Binding a nanobody to Protease I

The site considered here on Protease I is a mostly helical surface where acidic side chains lie beside nonpolar ones. A binder has to cover the nonpolar patches while offering hydrogen-bond partners to any charged group it takes out of water. Our binder is a nanobody, which meets the target through its loops CDR1, CDR2 and CDR3. Every structure and binding outcome below is computed rather than measured.

Target sequence: MTTSLAHKRVAILATNGFEQSELFHPLNALKEANVKVDIISLEKGSIKGWDEDNWGESIKVDLTLQEAKSENYDALVLPGGLFNPDTLRTSNAAIAFIKDFFADEKQRPVAAVCHGPWLLIEAGIVKGRNLTSYPSIQTDLRNAGANWQDAQVLIDGQIITSRNPDDLPAFSEQIIKALSA

Starting nanobody: EVQLVESGGGLVQPGGSLRLSCAASGFNFSNYLMSWVRQAPGKGLEWVAVISVFGRMIDYVDSVKGRFTISRDNAKKSLYLQMNSLRAEDTAVYYCARHYYFTRTELEIGRLVRGQGTLVTVSS

The two are predicted to dock like this:
Amino acid sequence: MTTSLAHKRVAILATNGFEQSELFHPLNALKEANVKVDIISLEKGSIKGWDEDNWGESIKVDLTLQEAKSENYDALVLPGGLFNPDTLRTSNAAIAFIKDFFADEKQRPVAAVCHGPWLLIEAGIVKGRNLTSYPSIQTDLRNAGANWQDAQVLIDGQIITSRNPDDLPAFSEQIIKALSA
Amino acid sequence: EVQLVESGGGLVQPGGSLRLSCAASGFNFSNYLMSWVRQAPGKGLEWVAVISVFGRMIDYVDSVKGRFTISRDNAKKSLYLQMNSLRAEDTAVYYCARHYYFTRTELEIGRLVRGQGTLVTVSS
């Protein structure tokens, strides 16, 4: 079962305050599967991660939302954290970029972990969907019309969701499987 | 609290073998790339080997290729370095280190979270 993913490109959309492992695990897993990955954000430069109770490591932004074209990507990854999705959900450009993955018949994977599903709420695509998330936002998802479940990973069509850093091996493996289909 | 505890060092003759171990605790071990780095007497830190989160991508510094093997056991939260055909120039304190991101062109080795090290001495 050897499939080349060298022509696949994945966007990771994040800003300052991303939960470090929730960006770096899928990034590293995708790279070891030979997938090209771009970090997409609000501004040029670098974004700084959050490591438990303090700021952590930085990563360089490859493209801003103004530069990025959603059609160039085969999948979208939305890390959690608190500041990261809270900031992104207020950006019209970020929400438009996310919506583009649901605007056609390609069924490109969109994966969100922890508080990342807040962005799916803002994109208006969670009604009737089976999703998980960090438990603290389950009521937000239910109020938005989702069927929230406590699971390590859930797949509902093109949507892949997980709860927290403990779920990241399963989360990343499902993204890679979806790209291989 | 993050802890990395190296073991398995010792005195060995040239051509001999040692196996280093690193026990990790206080963090989600499987979520990080892991490395061995070393510091020879009077020298700076040198990256030795790196292993990816699923263990499928592995790389080594040229001087140890073919002699050293890095491995990990995510269930046991452990990192290993099998060192064969040891040479005098391999004498160093060996450290287990964790990474969020790795390229061969980034020289941030001194900022890595690492353990206290284990001494390997290769001498006749």
């Amino acid at each position: 079962m050897t499939t080349s993913l060298a022509h696949k490109r994945v966007a990771i959309l994040a800003t300052n305050g991303f939960e470090q492992s929730e960006l770096f695990h899928p990034l590293n897993a995708l790279k070891e599967a030979n997938v090209k990955v771009d970090i997409i954000s609000l501004e040029k430069g670098s974004i700084k991660g959050w490591d438990e109770d303090n700021w952590g490591e930085s990563i360089k932004v490859d493209l801003t939302l103004q530069e990025a074209k959603s059609e160039n990507y085969d999948a979208l990854v939305l890390p959690g954290g608190l500041f990261n999705p809270d900031t992104l959900r207020t950006s019209n450009a970020a929400i438009a970029f996310i919506k583009d993955f649901f605007a056609d018949e390609k069924q490109r994977p969109v994966a969100a972990v922890c508080h990342g599903p807040w962005l799916l709420i803002e994109a208006g695509i969670v009604k009737g969907r089976n999703l998980t998330s960090y438990p603290s936002i389950q009521t937000d998802l239910r109020n938005a019309g989702a069927n929230w479940q406590d699971a390590q990973v859930l797949i509902d069509g093109q949507i892949i969701t997980s709860r927290n850093p403990d779920d990241l091996p399963a989360f990343s493996e499902q993204i890679i499987k979806a790209l291989s289909a | 609290e993050v802890q990395l505890v190296e073991s398995g060092g010792g005195l060995v003759q040239p051509g001999g073998s040692l196996r280093l171990s690193c026990a990790a605790s206080g963090f989600n071990f499987s979520n990080y790339l892991m490395s061995w780095v070393r510091q020879a007497p009077g020298k700076g830190l040198e990256w030795v080997a790196v292993i990816s989160v699923f263990g499928r991508m592995i790389d080594y510094v040229d001087s140890v290729k073919g002699r050293f093997t890095i491995s990990r056991d995510n269930a046991k939260k452990s990192l290993y370095l099998q060192m064969n055909s040891l040479r005098a120039e391999d004498t160093a304190v060996y450290y287990c280190a964790r990474h969020y991101y790795f390229t061969r062109t980034e020289l941030e080795i001194g900022r890595l979270v690492r353990g206290q090290g284990t001494l390997v001495t290769v001498s006749s």

Residues are numbered sequentially along each chain, not by an antibody scheme.

1. The first mutant changes Gly55 to Leu in CDR2, where the glycine only grazes target Glu32. Given this substitution, the mutant is expected to fall short of the starting design in binding. It has no reliable modelled pose. The loop may need glycine's small size or backbone freedom.

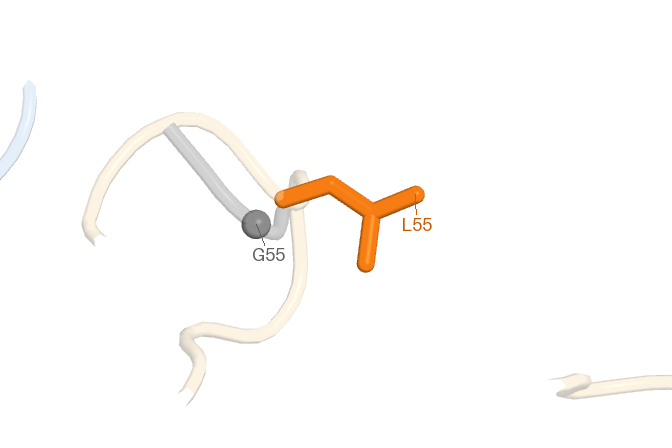
Gly55 to Leu, with no target residue near enough to draw; close-ups show the old side chain gray, the new one orange and target residues blue. Dashes in these pictures mark polar contacts in a single prediction; some don't hold up in repeat predictions, and the text doesn't count them.

2. This mutant combines Phe54 to Asn in CDR2 with Tyr101 to Ala in CDR3. Phe54 rests against target His25, Ala29, Glu32, Pro169 and Ser172, while Tyr101 meets target Phe24, Leu27 and Lys31, hydrogen bonding to the lysine. If both are introduced, binding is predicted to weaken greatly. No dependable pose emerges. Removing both rings probably costs buried surface, though their shares cannot be separated.

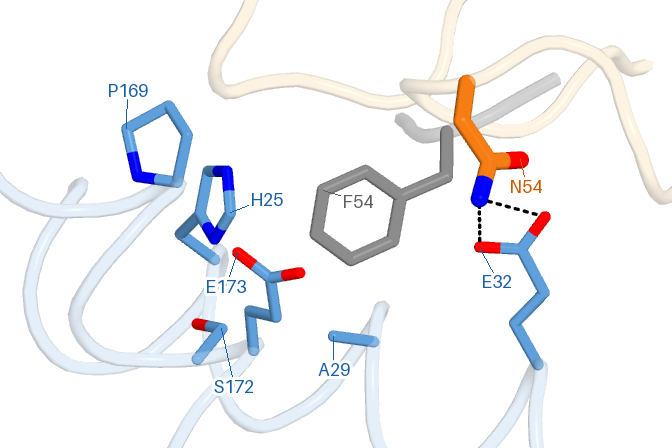
Phe54 to Asn, with target His25, Ala29, Glu32 and Pro169.

3. Next comes Val53 to Gln in CDR2. The valine sits against target His25, Asn28 and Ala29, and its backbone hydrogen bonds to target Glu32. Introduced into the best design so far, still the starting one, glutamine produces a predicted loss in binding. Its placement is uncertain, but a longer, polar side chain plausibly fits this spot less well.

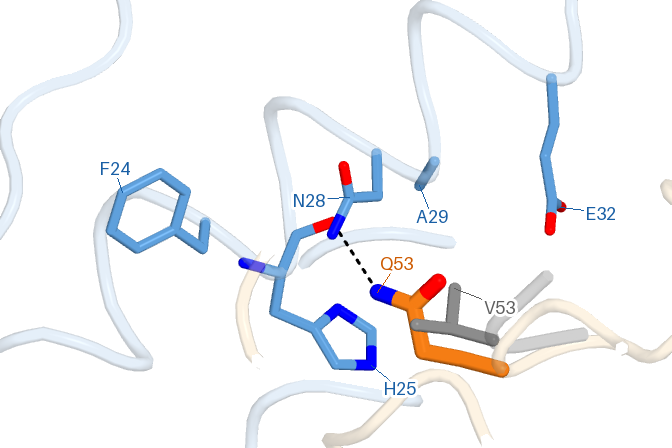
Val53 to Gln, with target His25, Asn28, Ala29 and Glu32.

4. In CDR1, Asn28 to Tyr replaces a binder residue that hydrogen bonds to target Asp166. This mutant is expected to bind less well than the best design so far. No trustworthy pose results. A short amide may reach the carboxylate more easily than a long phenol can.

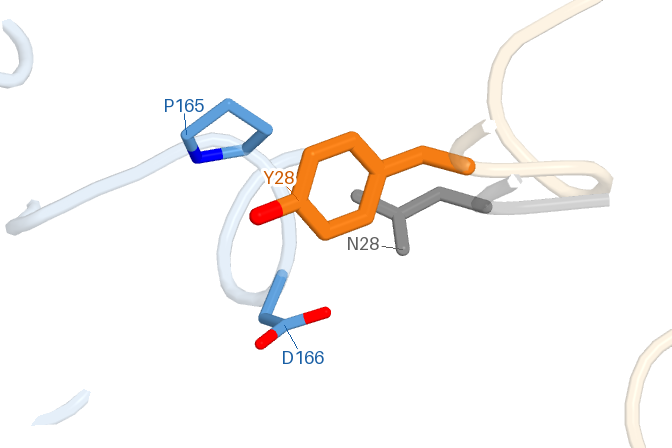
Binder Asn28 to Tyr, with target Pro165 and Asp166.

5. Phe54 to Ile alone replaces the CDR2 ring lying between target His25 and Ala29 and target Pro169 and Ser172. If isoleucine is introduced, predicted binding weakens sharply. The complex cannot be modelled with confidence. Since isoleucine is also nonpolar, the ring's size or flat shape probably matters.

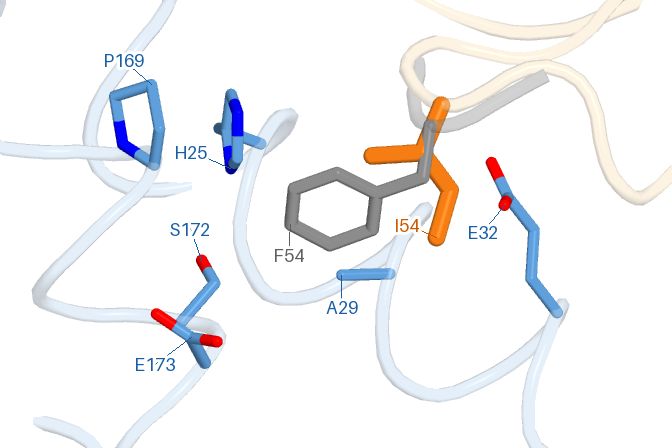
Phe54 to Ile, with target His25, Ala29, Pro169 and Ser172.

6. Here Asn31 to Phe accompanies Phe54 to Tyr, which adds a hydroxyl to that same ring. Asn31, in CDR1, touches target His25 and Leu168 and hydrogen bonds to the backbone of target Pro165. Together the substitutions produce a large predicted loss in binding. With no reliable pose, we cannot tell whether the ring at 31, the hydroxyl at 54 or both are responsible.

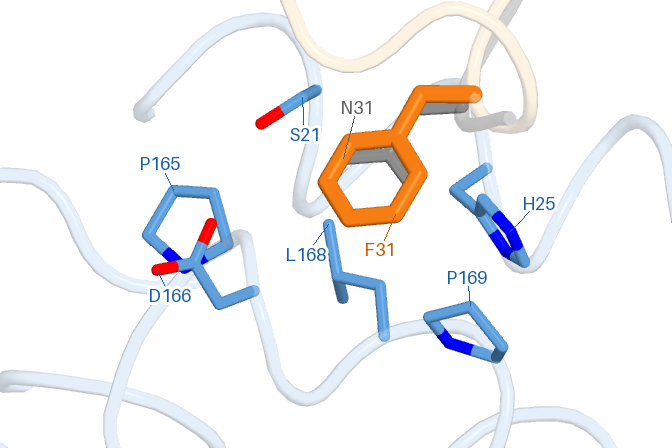
Asn31 to Phe, with target His25, Pro165 and Leu168.

7. Asn31 to Gly and Phe54 to Asn shrink the same binder residues, both neighbours of target His25. Given this pair, the mutant is expected to fall far short of the best design so far in binding. Its pose is unresolved. Losing the ring may be enough to explain this, so glycine's own effect is unknown.

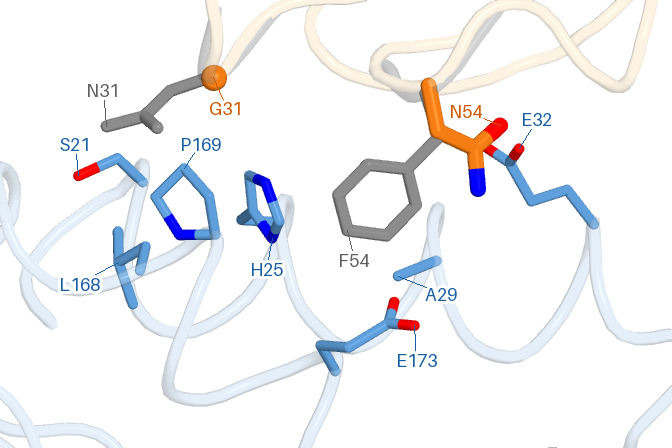
Asn31 to Gly and Phe54 to Asn laid onto the earlier design's pose, with target His25, Ala29, Leu168 and Pro169.

8. Tyr101 to Leu replaces the CDR3 ring that contacts target Phe24 and Leu27 and hydrogen bonds to target Lys31. If leucine is introduced, binding is predicted to improve. It keeps only the contact with Phe24, so the contacts alone do not explain the gain. Perhaps a smaller nonpolar group settles more comfortably there. Leu101 is carried forward.

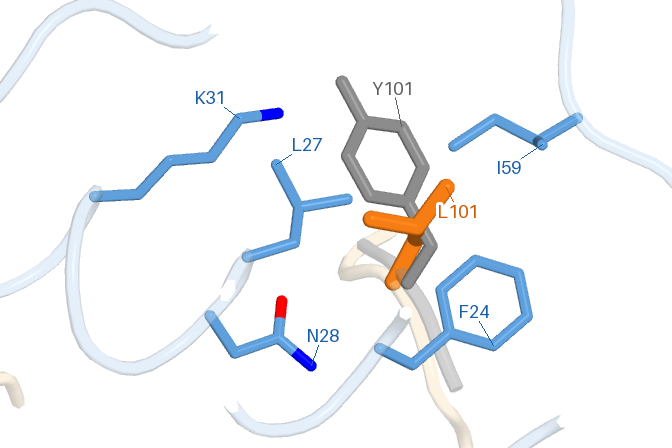
Tyr101 to Leu, with target Phe24, Leu27, Lys31 and Ile59.

9. Ser52 to Gly removes a CDR2 side chain that hydrogen bonds to target Glu32. Introduced into the best design so far, it produces a predicted gain in binding. Glycine scarcely reaches Glu32, and binder Phe54 stops packing against that residue, but binder Arg56 gains a salt bridge to target Glu173. Glycine may let the loop settle differently. Gly52 is kept alongside Leu101.

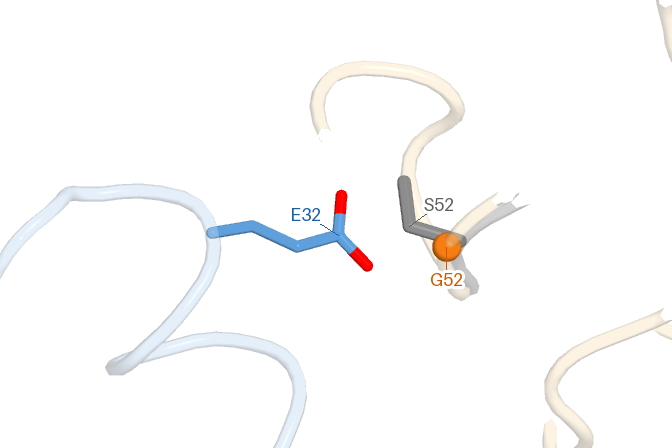
Ser52 to Gly, with target Glu32.

10. Leu33 to His alters a CDR1 residue that leans on target Asn28. Given histidine, the mutant is expected to bind far more weakly than the best design so far. No convincing pose is found. A rigid, polar ring may be unable to fill the space as leucine does.

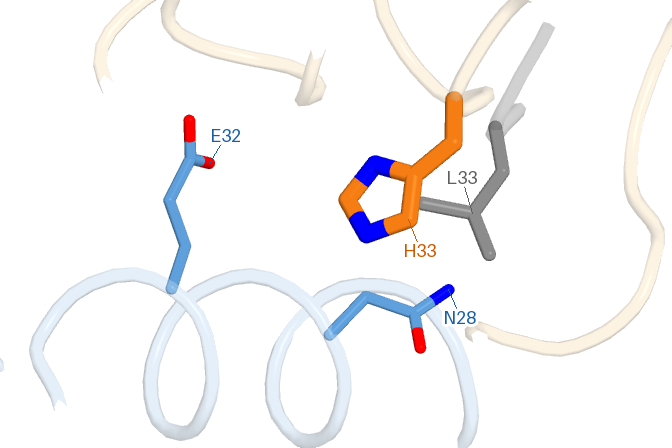
Leu33 to His, with target Asn28 and Glu32.

11. This mutant pairs Met57 to Lys in CDR2 with Leu101 to Trp in CDR3. Met57 touches target Glu32, and Leu101 now touches target Phe24 and Ile59. If both are introduced, predicted binding weakens greatly. The new residues keep the same partners, so the contacts offer no explanation. Partly burying lysine's charge or accommodating tryptophan's bulk could be costly, but neither is tested alone.

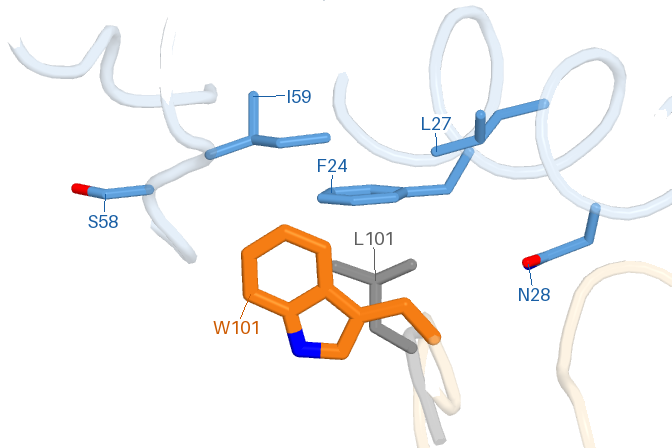
Leu101 to Trp, with target Phe24, Leu27 and Ile59.

12. Asn31 to Tyr replaces the CDR1 amide beside target His25, Pro165 and Leu168. On its own, it produces a large loss in predicted binding. Yet tyrosine packs against target Ser21, Pro165 and Leu168, and hydrogen bonds to the Pro165 backbone and to the backbone and side chain of target Asp166. The backbone of binder Met57 also gains a hydrogen bond to target Glu32. The lost His25 contact might matter, but the contacts do not readily explain so large a drop.

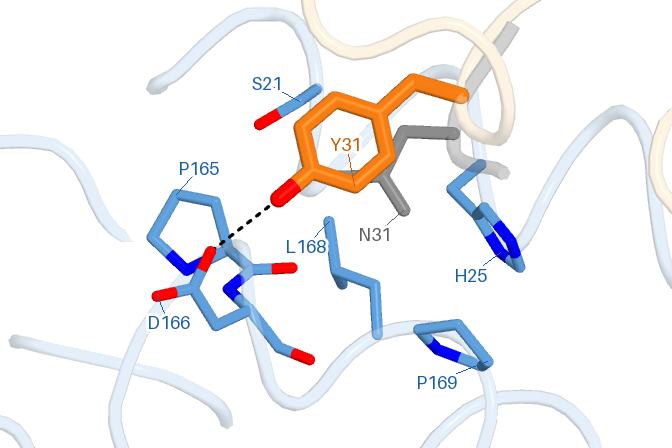
Asn31 to Tyr, with target Ser21, His25, Pro165, Asp166 and Leu168.

13. Leu33 to Tyr enlarges the CDR1 residue resting on target Asn28. The mutant is expected to trail the best design so far by a wide margin in binding. Its pose is uncertain. Taken with histidine, this suggests that the position tolerates polar rings poorly.

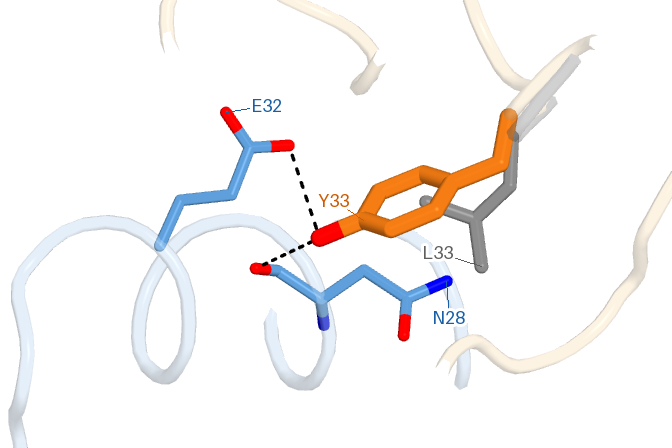
Leu33 to Tyr, with target Asn28 and Glu32.

14. Val53 to Trp puts the largest side chain where the CDR2 valine meets target His25, Asn28 and Ala29. If it is introduced, binding is predicted to become much weaker. The binder cannot be placed reliably. Glutamine and tryptophan differ chemically but both exceed valine in size, which suggests limited room.

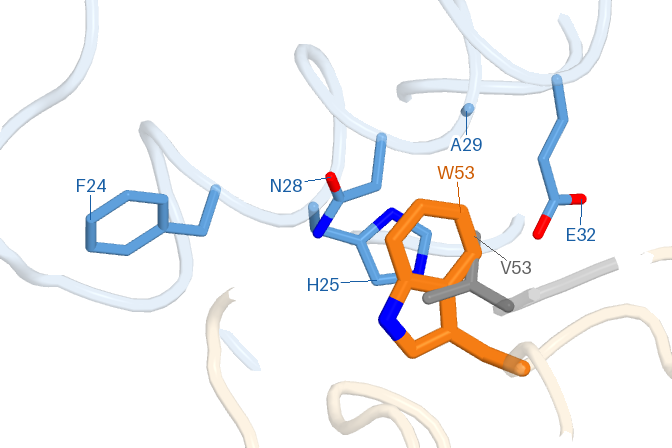
Val53 to Trp, with target His25, Asn28 and Ala29.

15. In CDR3, Tyr100 to Val comes with Arg104 to Leu. Tyr100 lies against target Gln20, Phe24 and Glu57, hydrogen bonding to Gln20 and, through its backbone, to target Asn28. Arg104 has no lasting target contact. Introduced into the best design so far, the pair produces a predicted gain in binding. Val100 keeps the packing and the backbone bond, giving up the bond to Gln20, while Leu104 still has no consistent partner. Binder Asn31 now touches target Ser21, and binder Arg98 regains the salt bridge to target Asp51 seen in the starting design. The loop may sit better, but neither substitution can be credited alone. Both are kept.

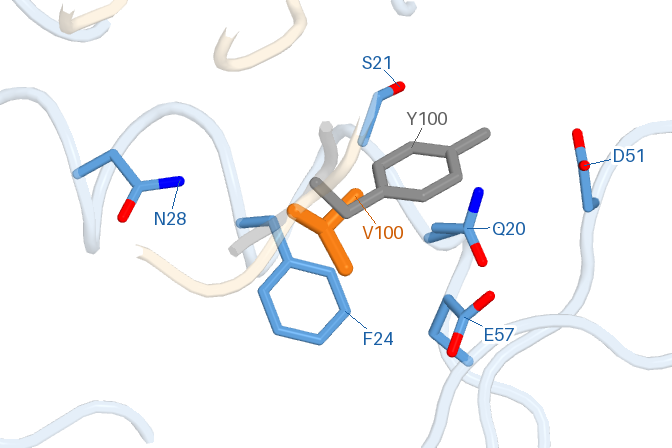
Tyr100 to Val, with target Gln20, Phe24, Asn28 and Glu57.

The best design overall carries Ser52 to Gly, Tyr100 to Val, Tyr101 to Leu and Arg104 to Leu. Its interface is modelled with confidence, and it is predicted to bind far better than the starting design.

Final sequence: EVQLVESGGGLVQPGGSLRLSCAASGFNFSNYLMSWVRQAPGKGLEWVAVIGVFGRMIDYVDSVKGRFTISRDNAKKSLYLQMNSLRAEDTAVYYCARHVLFTLTELEIGRLVRGQGTLVTVSS

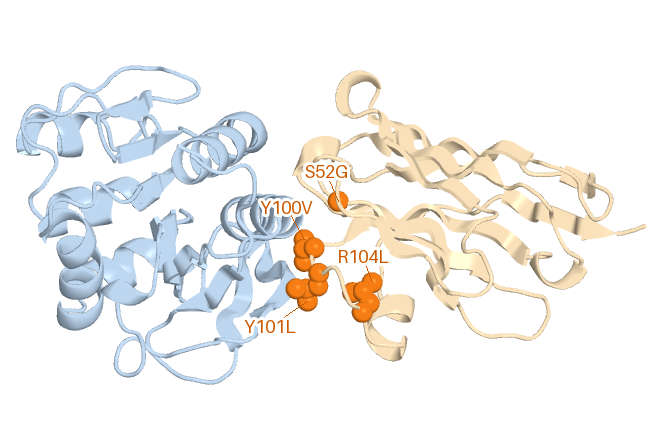
The whole final complex, with the target pale blue, the binder pale orange and side chains that differ from the start as orange spheres.

What does this target want from a binder? In CDR2, the predictions favor phenylalanine at 54, reaching from target His25 and Ala29 to Pro169 and Ser172, with a compact valine at 53. They favor glycine at 52 and 55, in a loop that engages target Glu32 through backbone hydrogen bonds. In CDR1, they favor small amides at 28 and 31, facing target Asp166 and Pro165, and leucine at 33. In CDR3, they favor leucine at 101 against target Phe24 and valine at 100, tested only with leucine at 104. The best model also pairs binder Arg98 with target Asp51, though that arginine is never varied.

The predictions argue against polar rings at binder position 33, tyrosine at 28 or 31, larger side chains at 53 or 55, and giving up the ring at 54. They appear to reward fit more than added hydrogen bonds: tyrosine at 31 forms new bonds and fares far worse, while glycine at 52 gives up a bond and fares better.